A phenylalanine on one of the target's helices offered an aromatic surface in the middle of a largely polar site, with several acidic side chains nearby. The target was a DEK C-terminal domain-containing protein from Trichonephila, possibly just one domain of it, and the binder was an 89-residue helical minibinder. All structures and outcomes here were computed, and none was tested by experiment.

Target sequence: MYKNALKEDLIRVVEDLDGTVESTDTIAKLKTKIEKSSTFESDPDFVKTLIQNCIDERVSRNEREATLEKQKVELA

Starting binder: SEEDKEQVIEILEIILKMLQTGEPPPLGEHIIIFIRRILRLIRYLPPPIKKKLVEILKKLKELAKKPPSEEVKEELIELVEEAKKILKQ

Here is the predicted structure of the unmutated complex.
Amino acid sequence: MYKNALKEDLIRVVEDLDGTVESTDTIAKLKTKIEKSSTFESDPDFVKTLIQNCIDERVSRNEREATLEKQKVELA
Amino acid sequence: SEEDKEQVIEILEIILKMLQTGEPPPLGEHIIIFIRRILRLIRYLPPPIKKKLVEILKKLKELAKKPPSEEVKEELIELVEEAKKILKQ
């Protein structure tokens, strides 16, 4: 379920599930918050979709930023 | 709820407007961001409707990752219209 998920992805998933994220939360604590959510209890596959969407958004953003940085170097 | 369905339809219409006004790059990233908003709204819908919408959203995301083309744009429009039909039933 958490394959390729970074801590930032789990934070966003907890927020999407209307959970509270604390600055001291570990990855293990964030996973517990996700797995204790009412959405996970009723529809765990939907939670898998939320996690993958947060990962995909991060990957897409990073690819765009890398492309823009490469373009800046080439134009300089 | 019906309010959640209406909000999803509004987001889908924004996506359609973007597709129809010719905003190809970085269209894919915008679609992924809108999918997150839609996912939050549909999580409370009845499971049969939610499941159909999730399958459509997964297809939208995969198409949004492809290089922009008129064929990809037309396929995206078709999927968004399908989602709207499901919500209006």
């Amino acid at each position: 379920m958490y394959k390729n998920a970074l801590k930032e992805d789990l934070i966003r998933v907890v927020e999407d599930l209307d959970g509270t994220v604390e600055s001291t939360d570990t990855i293990a604590k964030l996973k517990t918050k996700i797995e204790k959510s009412s959405t996970f209890e009723s529809d765990p596959d939907f939670v898998k979709t939320l996690i993958q969407n947060c990962i995909d958004e991060r990957v897409s953003r990073n690819e765009r930023e890398a492309t823009l940085e490469k373009q800046k170097v080439e134009l300089a | 709820s019906e309010e959640d369905k209406e909000q999803v339809i509004e987001i889908l219409e924004i996506i359609l407007k973007m597709l129809q006004t010719g905003e190809p790059p970085p269209l894919g990233e915008h679609i992924i961001i809108f999918i997150r908003r839609i996912l939050r709204l549909i999580r409370y819908l009845p499971p049969p409707i939610k499941k159909k919408l999730v399958e459509i959203l997964k297809k939208l995301k995969e198409l949004a990752k492809k290089p922009p083309s008129e064929e990809v744009k037309e396929e995206l429009i078709e999927l968004v219209e399908e989602a709207k039909k499901i919500l209006k039933q």

The phenylalanine was target F46, and the binder's second and third helices lay against it. The acidic residues included target D16, D18, D43, D56 and E57. Every substitution was made in the binder, each time on the running best, which at first was the starting design.

The first mutant combined E29Q and R43S. E29 had formed a salt bridge with target R64, while R43 had bridged to target D18, hydrogen-bonded to the D16 backbone and rested on F46. When the pair was introduced, the predicted complex was much weaker. No reliable binding arrangement emerged. Both substitutions removed a charge that had faced an opposite one, and either could have been responsible.

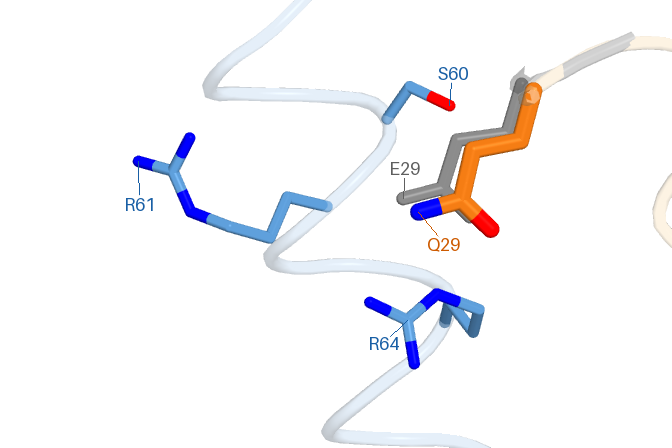
E29Q near target S60, R61 and R64, overlaid on the earlier pose, with the old side chain gray, the new one orange and target residues blue. Each close-up shows one of several predicted models, with close polar atoms joined by dashes; the text counts only contacts that most of the models share.

E29D and K61I shortened the glutamate facing target R64 and replaced a lysine that had lain against target D56 in a salt bridge. What they produced, in the prediction, was much weaker binding, with the binder's placement uncertain. Aspartate kept the charge but may have lacked the reach, and the branched isoleucine may have fitted poorly.

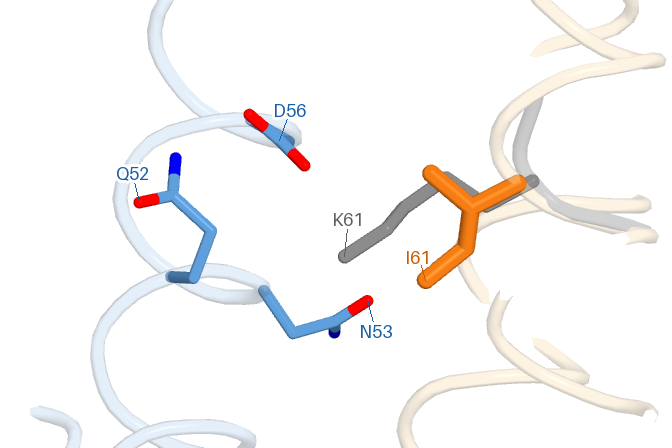
K61I overlaid on the earlier pose, near target Q52, N53 and D56.

Looked next at E29S with L39I. E29 had paired with target R64, and L39 had nestled among target F46, T49, L50 and N53. Predicted call: greatly reduced binding. No dependable complex formed. Serine could not supply the salt bridge, and isoleucine, branching closer to the backbone, may not have filled the same space as leucine.

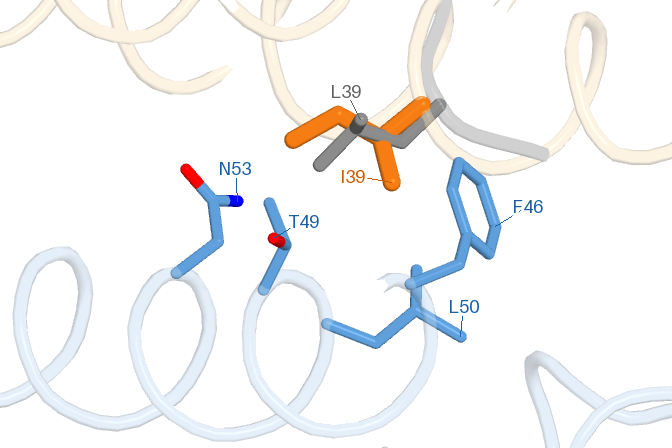
L39I overlaid on the earlier pose, among target F46, T49, L50 and N53.

R43M and K50I replaced two basic residues that had both touched target F46, R43 also pairing with target D18 and K50 with target D43. With these in place, the target was predicted to be engaged far worse than by the running best. The binder had no settled position. Nonpolar side chains might suit the ring, but the originals had offered both a carbon stem for it and a charged tip for an aspartate, and those tips probably mattered.

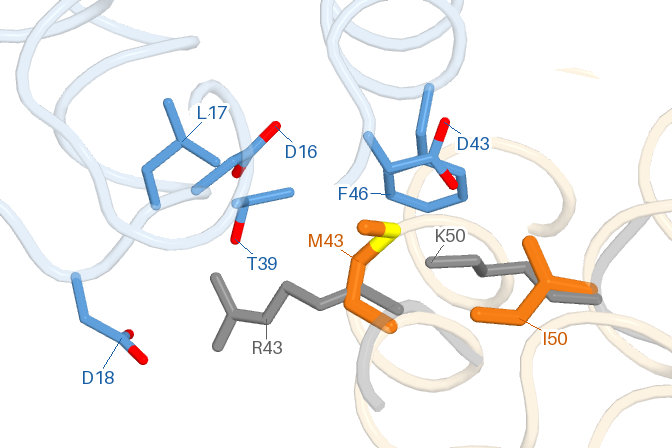
R43M and K50I overlaid on the earlier pose, with target D16, L17, D18, T39, D43 and F46.

In the mutant carrying I32F and K61M, the old isoleucine had touched target E57 and the old lysine had paired with target D56. Relative to the running best, predicted binding improved. F32 spread across target D56, E57 and S60 and made a backbone hydrogen bond with N53, while M61 settled against target Q52 and N53. Elsewhere, binder E29 gained a backbone hydrogen bond with target S60, I35 reached target N53 and K58 reached target T49, although E29 and R36 drew back somewhat from target R64 and R12. Broader coverage of the target helix plausibly outweighed the lost lysine salt bridge. Both substitutions were carried forward.

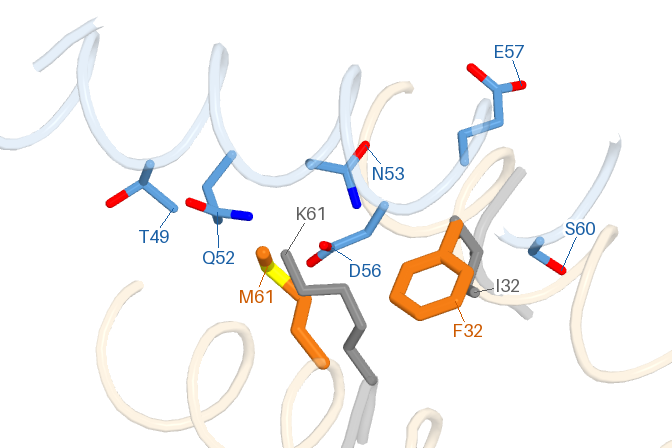
I32F and K61M with target T49, Q52, N53, D56, E57 and S60.

R43N and M61D altered the arginine that had held target D16, D18 and F46, and the methionine lying on target Q52 and N53. When they were introduced, the modelled complex was much weaker. N43 only leaned on D18, and D61 just grazed target T49. Binder R40 also lost its salt bridge to D18, and K58 left T49. Shorter side chains and a more negative binder probably both suited this acidic surface poorly.

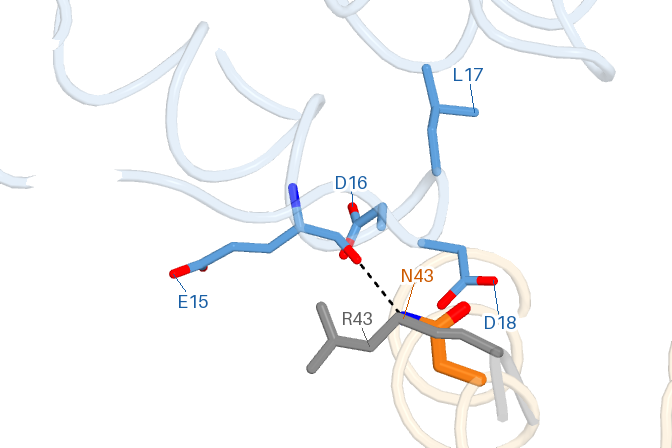
R43N near target E15, D16, L17 and D18, with the previous binder overlaid on the new pose.

R40I and R43E changed the two arginines that had shared target D18 and also contacted D16. What this produced was far weaker predicted binding, without a credible docked structure. A likely reason was that the target's aspartates lost two positive partners and faced a glutamate instead.

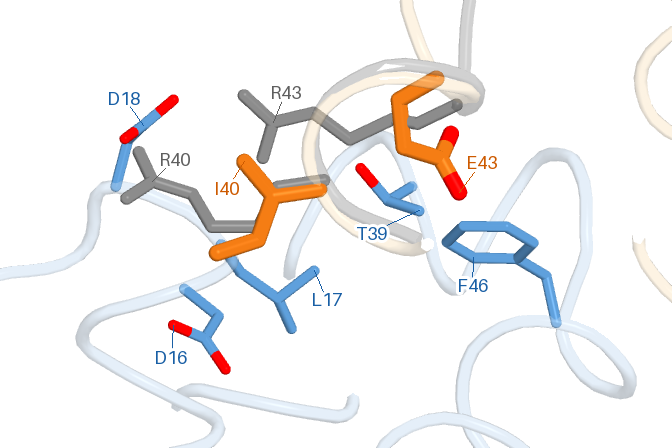
R40I and R43E overlaid on the earlier pose, with target D16, L17, D18, T39 and F46.

Looked at E29K with R40Y. E29 had contacted target S60 and R61 and bridged to R64, and R40 had engaged target D16 and D18. Predicted call: sharply reduced binding. The binder could not be placed with confidence. Lysine would have put a positive charge beside the target's arginines, while tyrosine took one away from its aspartates, so charge matching may have suffered at both places.

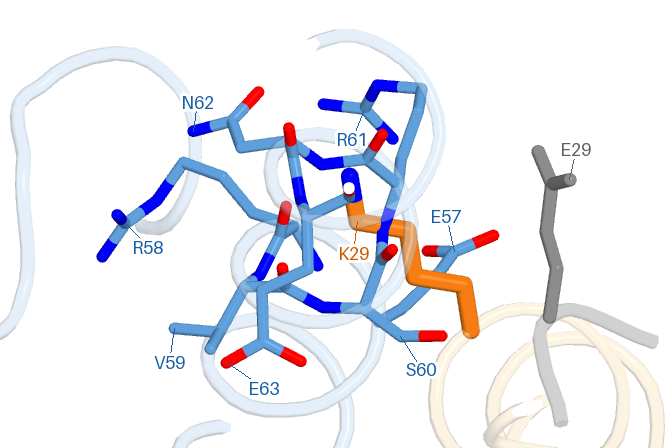
E29K overlaid on the earlier pose, along target residues E57 to E63.

I15M and F32Y changed a first-helix residue with no lasting target contact and the ring that covered target D56, E57 and S60. With both in place, the target was engaged better than by the running best, according to the prediction. Y32 kept the same contacts, including the backbone hydrogen bond with target N53, M15 stayed off the interface, and binder K65 lay less closely against target D56. The contacts did not explain the gain. Both substitutions were kept.

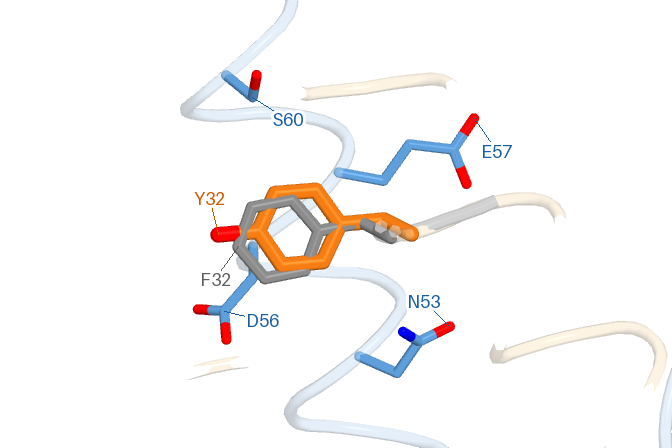
F32Y with target N53, D56, E57 and S60.

Next came I35N and I42L, where the isoleucines had rested against target N53 and F46, respectively. Relative to the running best, computed binding improved. N35 hydrogen-bonded to N53, L42 remained on F46, and binder Y32 now also pressed against N53. Giving the target's amide a polar partner was a plausible benefit, though leucine may also have fitted the ring better. This mutant became the running best.

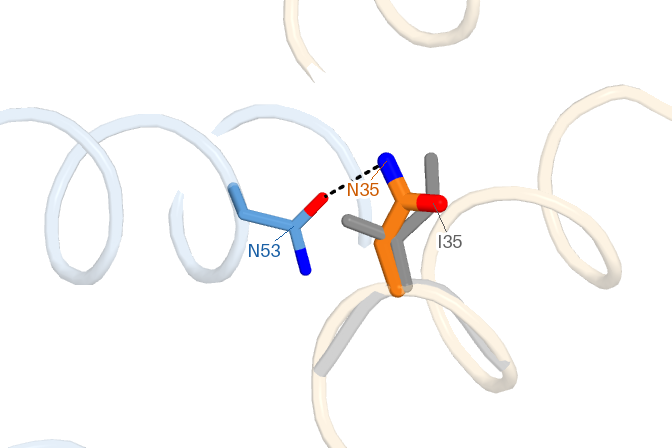
I35N beside target N53.

G22A and Y32F changed a loop glycine away from the interface and removed the hydroxyl from the ring lying over target N53, D56, E57 and S60. When they were introduced, the predicted complex was essentially no different. A22 stayed clear of the target, F32 preserved the tyrosine's contacts, and binder K65 moved closer to target D56. The ring seemed to do the work without its hydroxyl. The running best was retained.

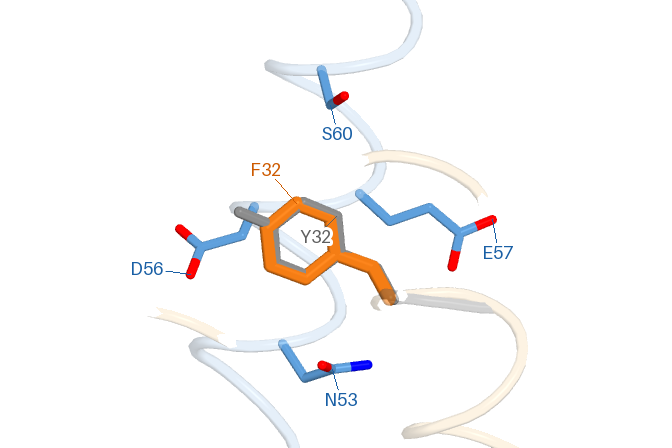
Y32F with target N53, D56, E57 and S60.

G28P was paired with Y32F. G28, early in the second helix, had only brushed target S60, while Y32 had covered the stretch from target N53 to S60. What they produced was about the same predicted binding, and neither was adopted. P28 skimmed target S60 and R64, F32 held the ring's contacts, and binder E29 and K65 lay closer to target R64 and D56. Proline is often tolerated in a helix's first turn, which may have applied here.

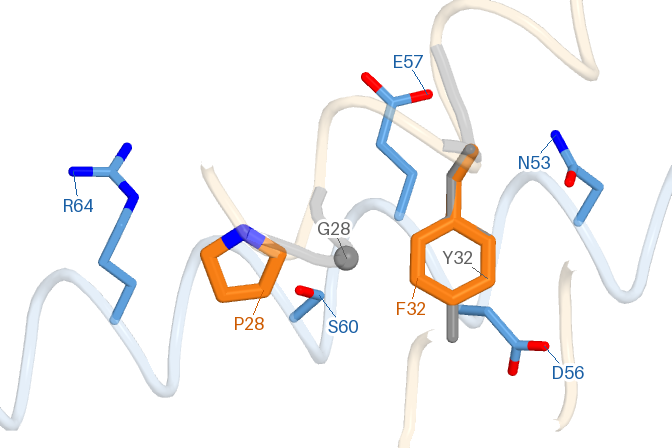
G28P and Y32F with target N53, D56, E57, S60 and R64.

Looked at N35E with L39Q. N35 had hydrogen-bonded to target N53, and L39 had sat among target F46, T49, L50 and N53. Predicted call: greatly reduced binding. No trustworthy pose remained. Glutamine put a polar group into the site's most hydrophobic patch, and glutamate added a negative charge near an already acidic helix, either of which could have been costly.

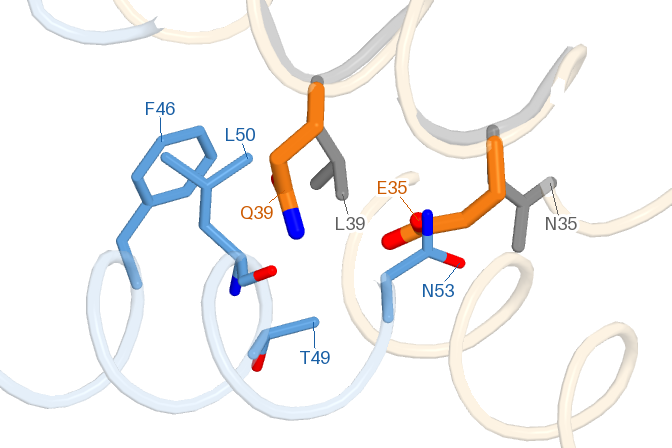
N35E and L39Q overlaid on the earlier pose, with target F46, T49, L50 and N53.

L27V and V80A trimmed a loop leucine that had grazed target R64 and a fourth-helix valine remote from the interface. With these in place, the target was predicted to be engaged about as well as by the running best, which stayed unchanged. Neither new residue kept contact with the target, suggesting that the light touch on R64 had contributed little.

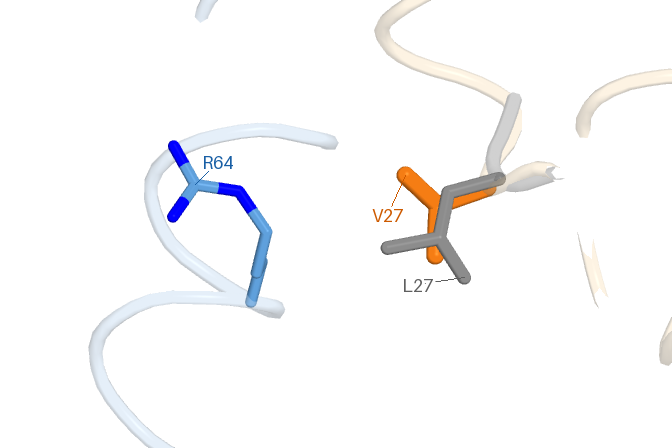
L27V near target R64.

Y32F and R40K altered the ring over target N53, D56, E57 and S60 and the arginine that by then bridged to both target D16 and D18. Relative to the running best, predicted binding persisted about unchanged. F32 kept its contacts, and K40 still lay against D16 but formed neither salt bridge. Binder P26 and K65 gained contact with target R64 and D56. A positive charge near the aspartates may have been enough at position 40, even without direct pairing. The mutant was not carried forward.

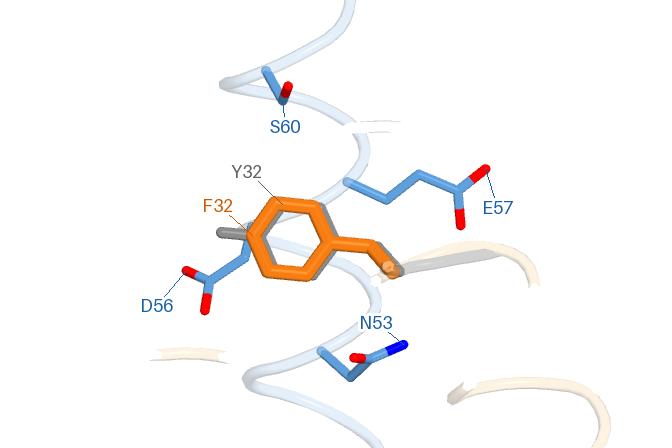
Y32F against target N53, D56, E57 and S60.

I33K and V80A replaced an isoleucine resting on target E57 and the valine away from the interface. When they were introduced, the modelled complex was about as tight as before, so the running best stood. K33 lay against E57 without forming a salt bridge, A80 made no lasting contact, and binder P26 touched target R64. The lysine's carbon stem apparently stood in for isoleucine.

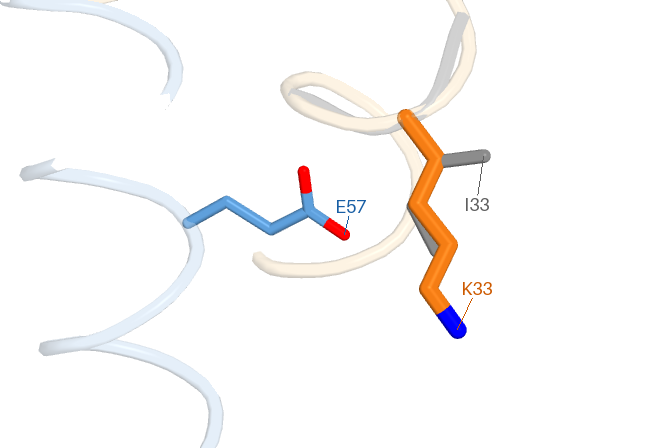
I33K beside target E57.

P24L and Y32F changed a loop proline that had stayed off the target and the tyrosine spanning target N53, D56, E57 and S60. What they produced was essentially unaltered predicted binding, and they were set aside. L24 remained off the interface, F32 reproduced the ring's contacts, and binder P26 and K65 drew up to target R64 and D56. Phenylalanine and tyrosine again appeared interchangeable.

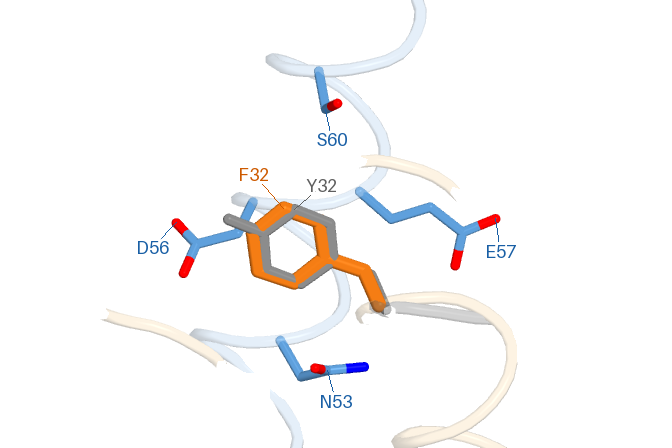
Y32F alongside target N53, D56, E57 and S60.

Looked at E29Y with R36I. E29 had contacted target S60 and R61 and bridged to R64, while R36 had bridged to target D16 despite lying against the like-charged target R12. Predicted call: strongly reduced binding. Y29 rested on target E57 and R61 and kept the backbone hydrogen bond with S60, but I36 only skimmed target R12, D16, N53 and C54. Binder L39 slipped off target T49 and N53, although P26 reached target R64 and R40 bonded to the D16 backbone. Losing both salt bridges and loosening the central leucine probably outweighed any relief from repulsion.

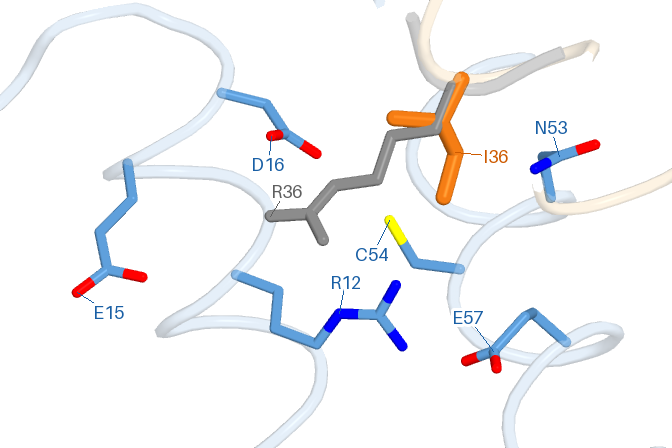
R36I with target R12, E15, D16, N53, C54 and E57.

R43N and K50P replaced the arginine that had engaged target D16, D18, T39 and F46, and the lysine that had touched F46 and paired with target D43. Relative to the running best, predicted binding deteriorated severely, leaving no well-defined complex. The charged flanks around F46 were gone, which was the likely cause, and proline may also have disturbed the third helix.

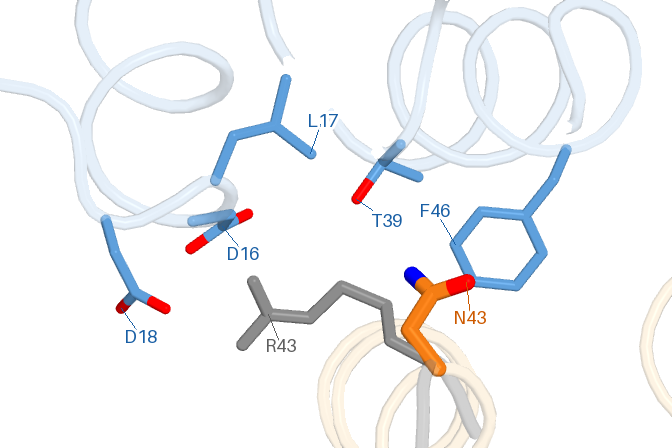
R43N overlaid on the earlier pose, with target D16, L17, D18, T39 and F46.

The best design overall was the one reached with I35N and I42L. It differed from the start by I15M, I32Y, I35N, I42L and K61M, and was predicted to bind far better, with a confidently modelled interface.

Final binder: SEEDKEQVIEILEIMLKMLQTGEPPPLGEHIYIFNRRILRLLRYLPPPIKKKLVEILKKLMELAKKPPSEEVKEELIELVEEAKKILKQ

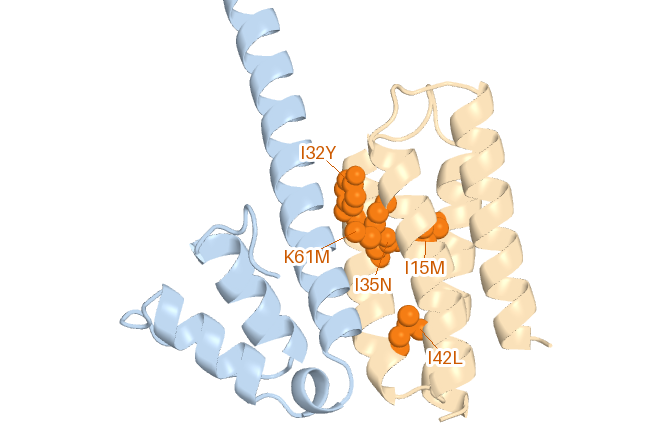
The final complex, with the target pale blue, the binder pale orange and side chains that differ from the start shown as orange spheres.

The predictions favored a hydrophobic center on target F46, supplied by binder L39, L42 and V54, with matched charges around it. Binder R36, R40 and R43 faced target D16 and D18, with Y44 adding a hydrogen bond to D18, while K50 paired with target D43, K65 with target D56 and E29 with target R64. Along the target helix from Q52 to S60, the favored designs had an aromatic ring at binder position 32, either phenylalanine or tyrosine, an asparagine at 35 to hydrogen-bond with N53, and a flexible nonpolar methionine at 61. Lysine was tolerated at 33 and 40, as were the substitutions tried in the binder's loop.

The predictions argued against removing or reversing the charges at binder positions 29, 36, 40, 43 and 50, shortening E29, replacing L39, or placing an acid at 35 or 61. Every mutant that changed E29, L39 or R43 was predicted to bind far worse. Because substitutions always came in pairs, however, these preferences were inferred from combinations, and no single residue's share was established.